Engineer: The target is Carrier domain-containing protein: MNKNNIKEKLQSVFVDVFDDEDLTISNSTNSDDIEEWDSLNHIALVLSIEKCFNIRFMTGEVQSLNDVGEMIKLLEEKTSINS

The starting binder is: SPEEKLEFVLREIEEAAEEFKENPEEEVIELAFLAIVYFVKLFKENKAEGPEEAAKRLIEVAAELKKANPEIFGKYEKGFYELLEELLQ

Backbone model:
């Protein structure tokens, strides 16, 4: 998938997980920018992304997914192999 | 659907137990435990059916985690039993 399509899907996942329809993500958005982004919501976010993109993250990848830019890069890599 | 999401999360928990068998590190079990917390929360919020069947699958996950690394699992064992109790209420 291209980065724009990834970002659009990811935007919807963030809105759903954080229950905030006004939430807007950018490549620089990270866990410090969203007050509700705690360890429980981090797992919720990761699992929702896996379901949305039909992919699986490794444990080391989960711990390093702290910002949207890195998420898009990793998602681009994982979805390009399957396409 | 809430039922599809619950099943997806439960399957992810089961996959984490498989990962722990190959890589029995505390980082892996921490993520598995947080996923169990999330599953129980979702289960209760959605008033899902079949808590006994879900508990049975989680008990099997716990058995796999304990077999793979009893020392690390011991750190999470009490929390796990508390979550099972909450699930079955």
């Amino acid at each position: 998938m291209n980065k724009n399509n990834i970002k659009e899907k990811l935007q919807s996942v963030f809105v759903d997980v954080f229950d905030d329809e006004d939430l807007t993500i950018s490549n620089s958005t990270n866990s410090d920018d969203i007050e509700e982004w705690d360890s429980l919501n981090h797992i919720a976010l990761v699992l929702s992304i896996e379901k949305c993109f039909n992919i699986r993250f490794m444990t080391g990848e989960v711990q390093s997914l702290n910002d949207v830019g890195e998420m898009i890069k990793l998602l681009e890599e994982k979805t390009s192999i399957n396409s | 659907s809430p039922e599809e999401k619950l099943e997806f999360v439960l399957r992810e928990i089961e996959e984490a137990a498989e990962e722990f068998k190959e890589n029995p590190e505390e980082e892996v079990i921490e993520l598995a435990f947080l996923a169990i917390v999330y599953f129980v929360k979702l289960f209760k919020e959605n008033k899902a059916e079949g808590p006994e069947e879900a508990a049975k699958r989680l008990i099997e996950v716990a058995a796999e985690l304990k077999k793979a690394n009893p020392e690390i699992f011991g750190k999470y064992e009490k929390g796990f039993y508390e979550l099972l109790e909450e699930l079955l209420q």

Analyst: The structures and binding effects, however plausible, are computed rather than measured.

Engineer: Binder K41 grazes target L40. Is the binder predicted to be worse after K41Y than the starting baseline?

Analyst: Yes, it binds worse in the prediction. No reliable bound arrangement emerges, so contacts can't explain why.

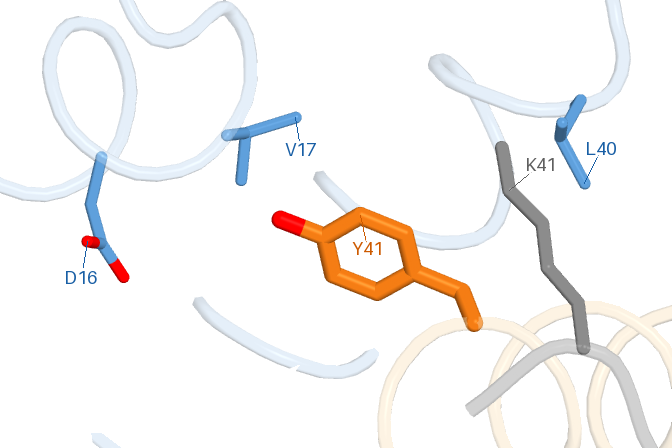
K41Y near target D16, V17 and L40, with the old side chain gray, the new one orange and target residues blue. These views use one predicted model apiece and draw its polar contacts as dashes; the description keeps to bonds found in a majority of the models.

Engineer: Binder E12 touches target L47 and pairs with R56, but sits near negatively charged E50. Binder V37 contacts target L40. Is the E12H, V37K mutant worse at binding than the baseline?

Analyst: No, it's predicted to be better and becomes the baseline. H12 touches L47 and R56 and hydrogen-bonds to E50, while K37 stays against L40. Relieving charge repulsion may help, though neither mutation is tested alone.

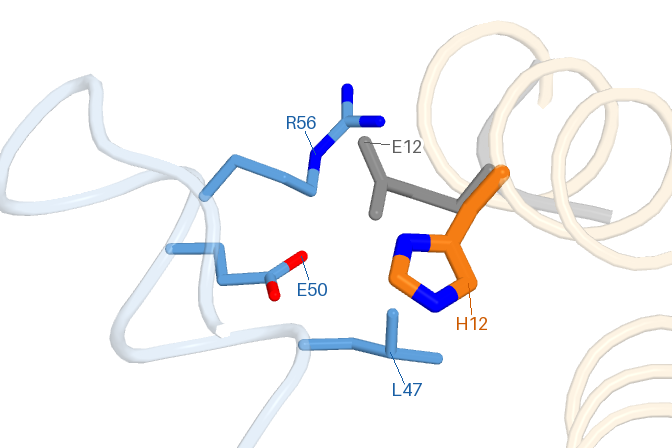
E12H with target L47, E50 and R56.

Engineer: True or false: H12R, replacing that histidine beside target L47, E50 and R56, would boost affinity.

Analyst: True, predicted affinity rises, and R12 is carried forward. It touches all three, forms a salt bridge with E50 and hydrogen-bonds to target F57's backbone. Binder F8 also gains contact with R56. These gains probably outweigh placing a positive charge near R56.

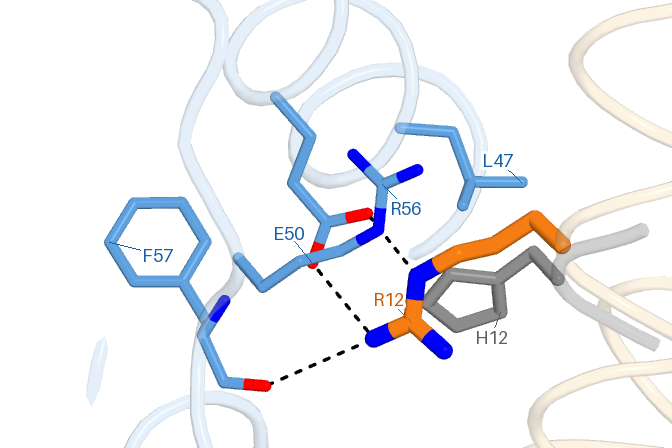
H12R with target L47, E50, R56 and F57.

Engineer: Binder K5 has a salt bridge to target D16 and a hydrogen bond to S48. Binder Y38 rests against target A44 and L47. Should I expect K5E with Y38L to leave binding intact or change it?

Analyst: Expect a change for the worse. E5 only skims target K51, and L38 contacts target I43 and A44, while binder F8 picks up L47. Losing either lysine's polar bonds or tyrosine's ring could be responsible.

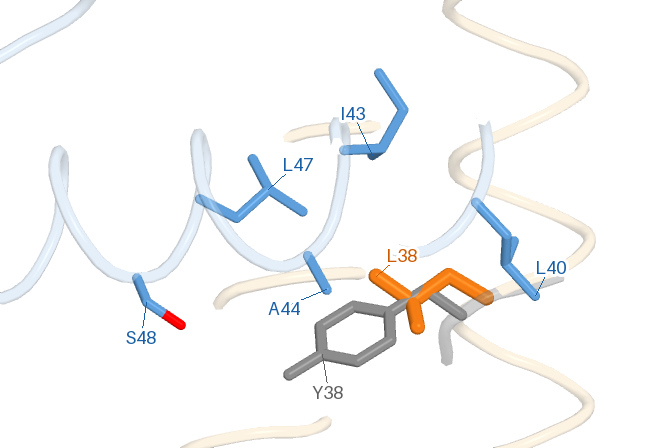
Y38L with target I43, A44 and L47.

Engineer: Binder E27 touches target T59 and Q63. What does E27G do to the complex's strength alongside K5E, which replaces the partner of target D16 and S48?

Analyst: The pair greatly weakens it in the model. E5 forms a salt bridge with target K51, and G27 hardly reaches T59 or Q63. Glycine may also loosen the binder's second helix, but the effects aren't separated.

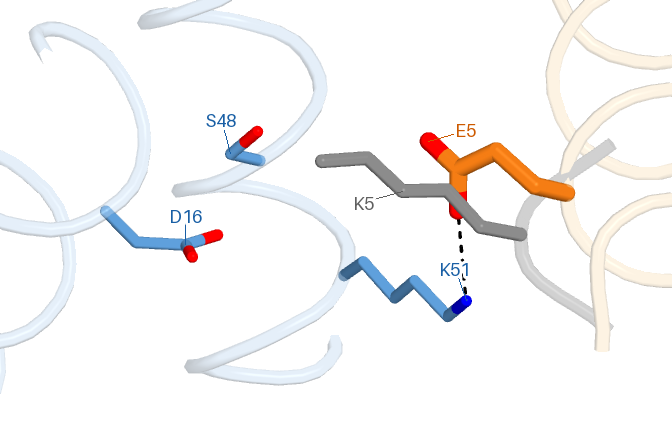
K5E with target D16, S48 and K51.

Engineer: Binder K37 lies against target L40. With K37R, would you call the binder stronger or weaker?

Analyst: Neither; predicted binding is comparable, so K37 stays. Arginine also contacts L40, suggesting that either long side chain can cover it.

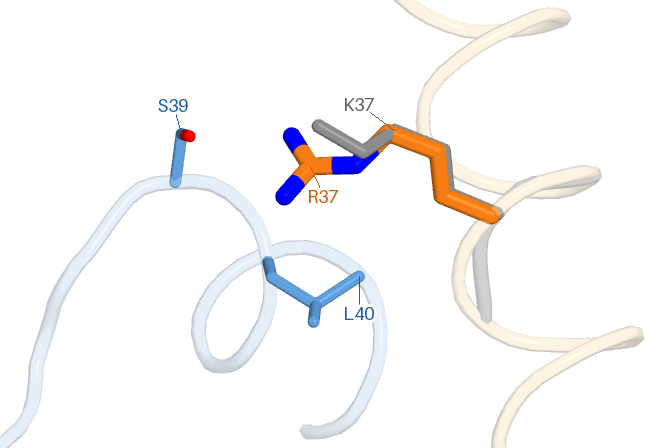
K37R with target S39 and L40.

Engineer: F8, on the binder's first helix, touches target E50, K51 and R56. Is the binder worse after F8K?

Analyst: Yes, it's predicted to bind far worse, with no dependable placement on the target. Lysine lacks the ring's broad surface and might be repelled by K51 and R56.

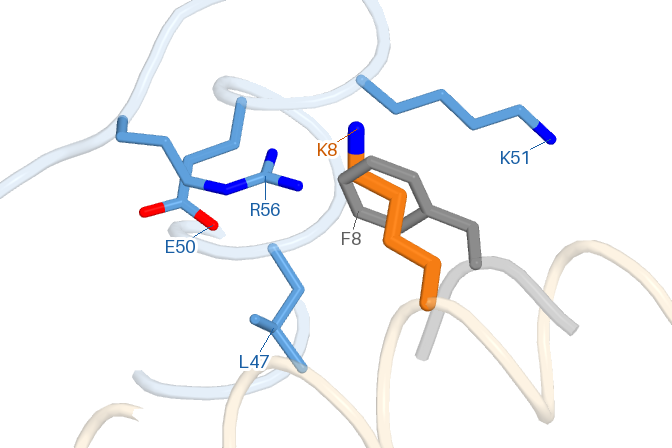
F8K with target E50, K51 and R56.

Engineer: Binder Y38 covers target A44 and L47. Is the Y38W mutant worse at binding than the baseline?

Analyst: Yes, it's computed to be worse. W38 keeps both contacts, but binder K5 loses its bond to target S48, and binder V9 loses L47. The larger ring may displace the first helix.

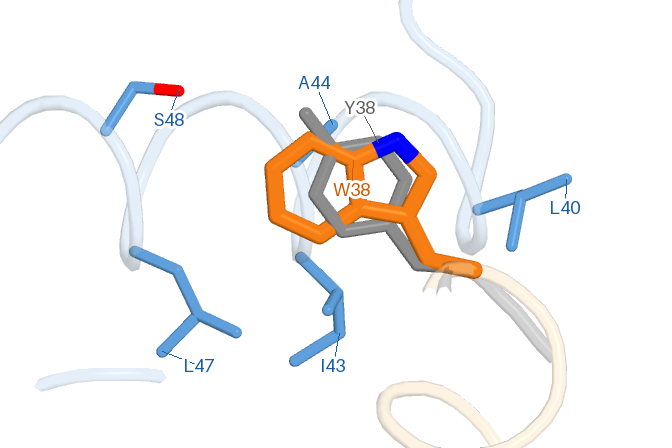
Y38W with target A44, L47 and S48.

Engineer: Binder K5 bonds to target D16 and S48, and binder R12 engages target L47, E50, R56 and F57. True or false: K5H with R12Q would boost affinity.

Analyst: False; predicted affinity drops sharply. H5 touches target K51, and Q12 retains only L47. Binder F8 loses R56, which gains a salt bridge to binder E19. Losing the salt bridges at both mutated positions probably contributes.

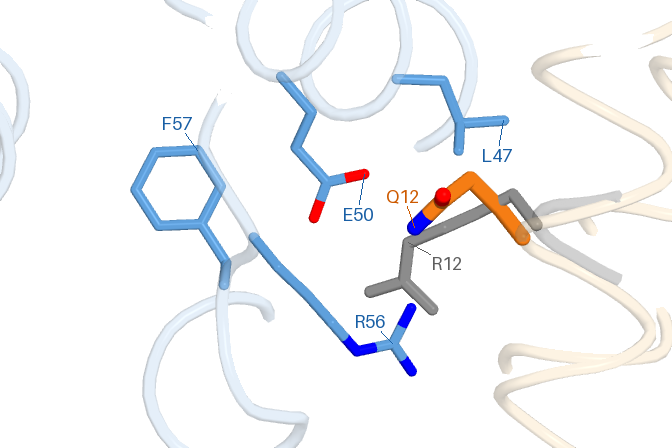
R12Q with target L47, E50, R56 and F57.

Engineer: Binder E27 meets target T59 and Q63, and binder L34 meets target S39 and I43. Should E27N with L34G leave binding intact or change it?

Analyst: It's predicted to change it, much for the worse. N27 keeps both partners, but G34 only brushes target L40 and I43. Binder L31 loses target T59 and V62, and binder K5 loses target S48. Glycine plausibly leaves a gap and unsettles the helix, though this pair doesn't isolate it.

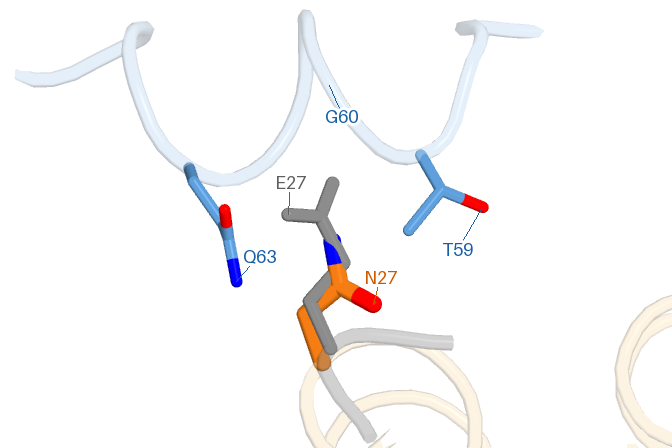
E27N with target T59, G60 and Q63.

Engineer: Binder L31 sits against target T59 and V62. What does L31M do to the strength of the complex?

Analyst: Nothing notable in the prediction, so L31 stays. Methionine keeps both contacts, presumably because it is similarly sized and nonpolar.

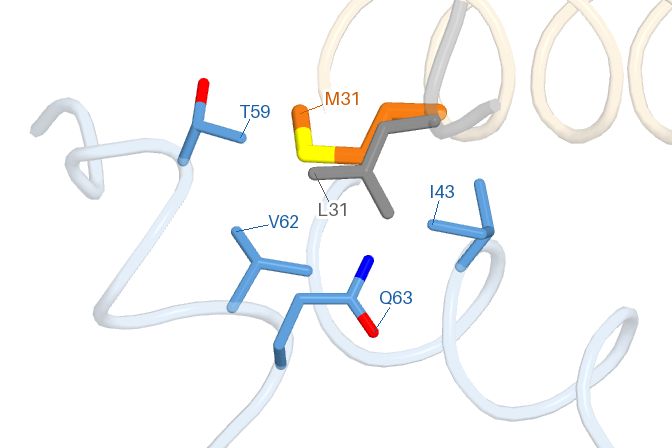
L31M with target T59 and V62.

Engineer: If Y38I replaced the binder's ring over target A44 and L47, would you call the result stronger or weaker?

Analyst: Much weaker, as modelled. Its bound position is uncertain, but a short, branched side chain probably can't cover the same surface.

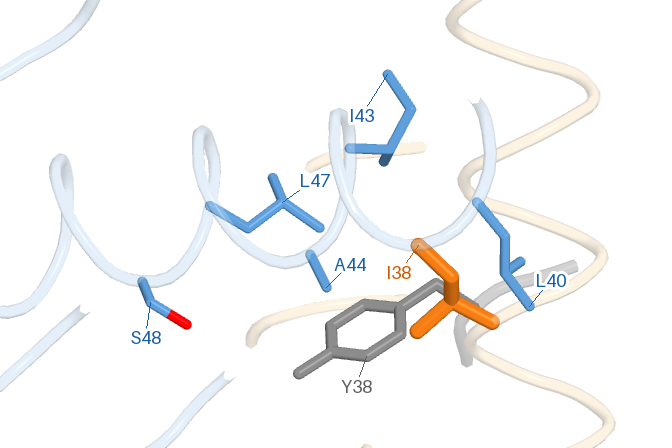
Y38I with target A44 and L47.

Engineer: F8A removes the binder's ring beside target E50, K51 and R56. Is this a worse binder than the baseline?

Analyst: Yes, it's expected to bind far worse. A8 scarcely reaches K51, and binder K5 loses its bond to target S48. Alanine seems too small to fill the space.

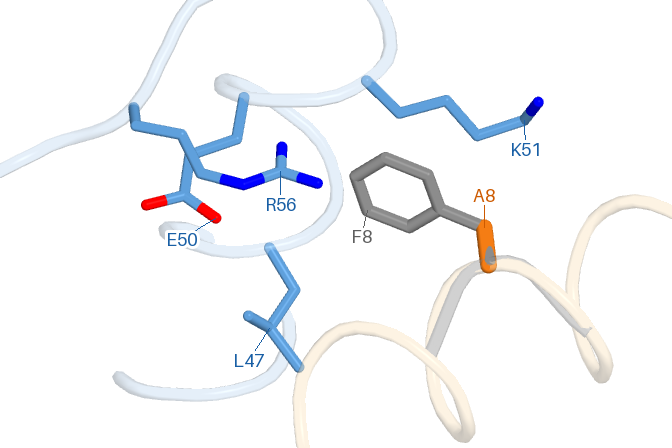
F8A with target E50, K51 and R56.

Engineer: F8L puts leucine in place of that same ring. Is this mutant worse at binding than the baseline?

Analyst: Yes, far worse in the prediction. L8 makes no lasting target contact, while binder K5 and E27 lose target S48 and T59, respectively. Being hydrophobic apparently isn't enough without the ring's shape.

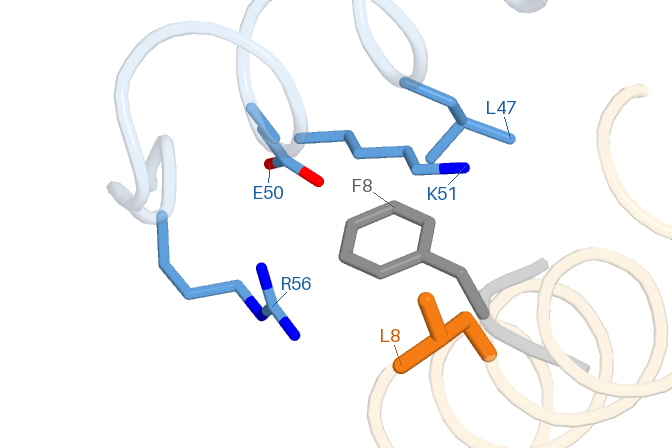
F8L with target E50, K51 and R56.

Engineer: True or false: F8H, offering target E50, K51 and R56 a different ring, would boost affinity.

Analyst: False; computed affinity falls steeply. H8 touches K51 and hydrogen-bonds to target L47's backbone, but binder K5 loses target S48, and binder R12 no longer rests against R56. A smaller, polar ring appears to be a poor substitute.

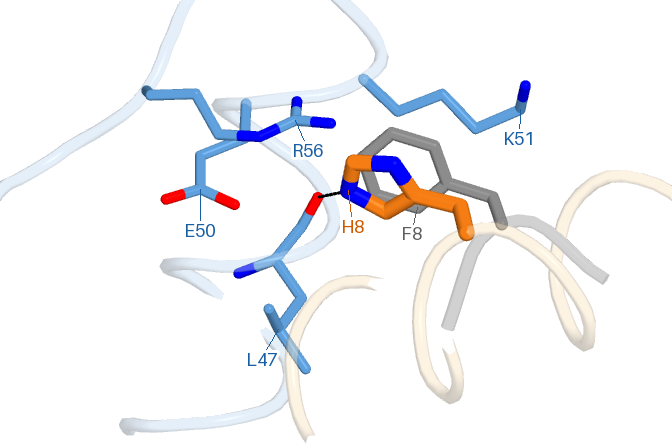
F8H with target L47, E50, K51 and R56.

Engineer: Should I expect L31Y, at the binder's contact with target T59 and V62, to preserve binding or change it?

Analyst: Expect it to worsen. Y31 keeps V62 but trades T59 for target I43. The rigid ring may fit less comfortably than leucine or methionine.

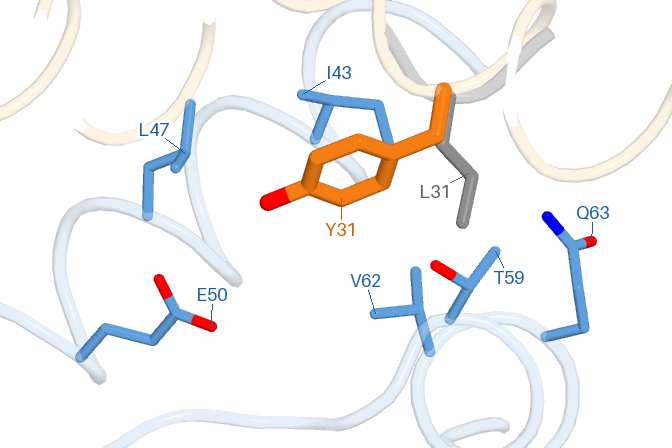
L31Y with target I43, T59 and V62.

Engineer: Binder E15 forms a salt bridge with target R56, and binder V28 touches target T59. What does E15Q with V28T do to the complex?

Analyst: It's predicted to weaken it. Q15 hydrogen-bonds to R56, T28 only grazes T59, and binder F8 loses R56. Lost charge pairing, looser packing or both could account for that.

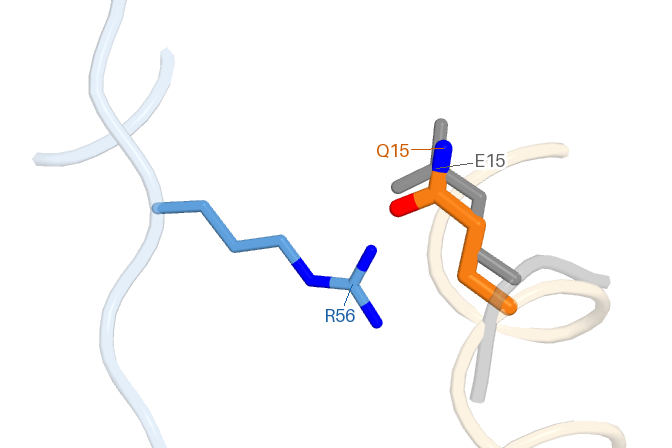
E15Q with target R56.

Engineer: A35, on the binder's second helix, hardly reaches target I43 and L47. Would A35K make a stronger or weaker binder?

Analyst: Stronger, by prediction, and it becomes the baseline. K35 lies against both, probably using its hydrocarbon stem to fill the gap. Binder R12 gains a hydrogen bond to target I55's backbone, and binder E19 touches target M58 and bonds to T59's backbone. In exchange, binder K5, F8 and E27 lose their hold on target S48, R56 and T59, respectively.

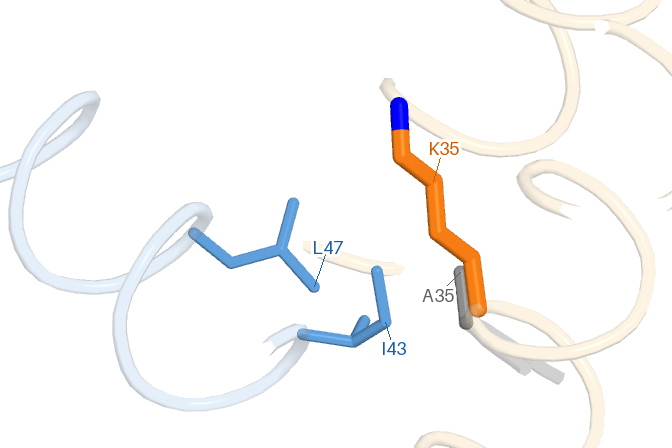
A35K with target I43 and L47.

Engineer: Binder E27 now only brushes target T59. Is the binder worse after E27N?

Analyst: No, it's predicted to bind about the same, so E27 stays. N27 touches target T59 and Q63 and hydrogen-bonds to Q63, contacts that apparently add little.

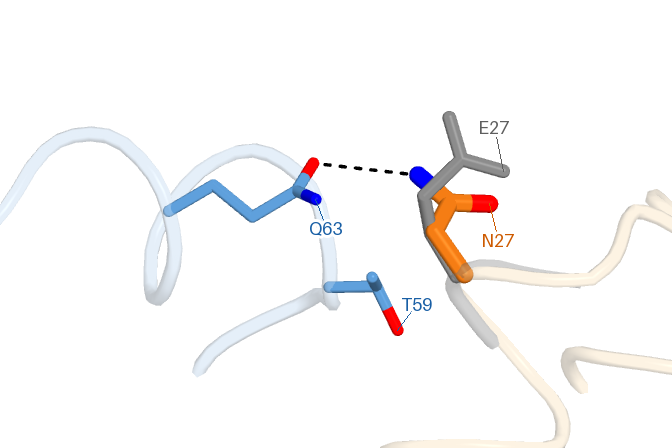
E27N with target T59 and Q63.

Engineer: Which design is best overall?

Analyst: The mutant carrying E12R, A35K and V37K, which has a confidently modelled interface and far better predicted binding than the start: SPEEKLEFVLRRIEEAAEEFKENPEEEVIELAFLKIKYFVKLFKENKAEGPEEAAKRLIEVAAELKKANPEIFGKYEKGFYELLEELLQ

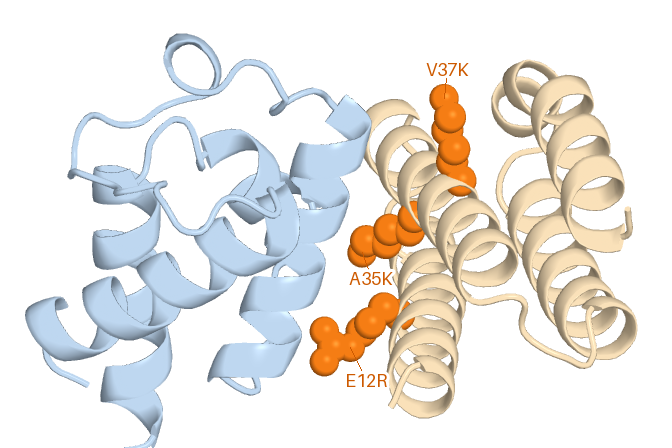
The final complex, with the target pale blue, the binder pale orange and side chains that differ from the start as orange spheres.

Engineer: What does this target want from a binder?

Analyst: On the binder's first helix, the predictions favor phenylalanine at 8 against target L47, E50 and K51, and arginine at 12 to pair with target E50 and reach the nearby loop backbone. Binder E15 and E19 engage target R56 and T59, though neither is tested alone.

On the second helix, they favor covering the target's nonpolar surface: leucine or methionine at 31 near V62, lysine's long stem at 35 across I43 and L47, and tyrosine at 38 over A44 and L47. Lysine and arginine serve comparably at 37, and 27 tolerates asparagine.

They disfavor small, aliphatic or polar replacements for binder F8, aliphatic or bulkier replacements for Y38, and tyrosine at 31 or 41. Glycine at 27 or 34 and replacing K5 also look risky, although that evidence comes only from paired mutations.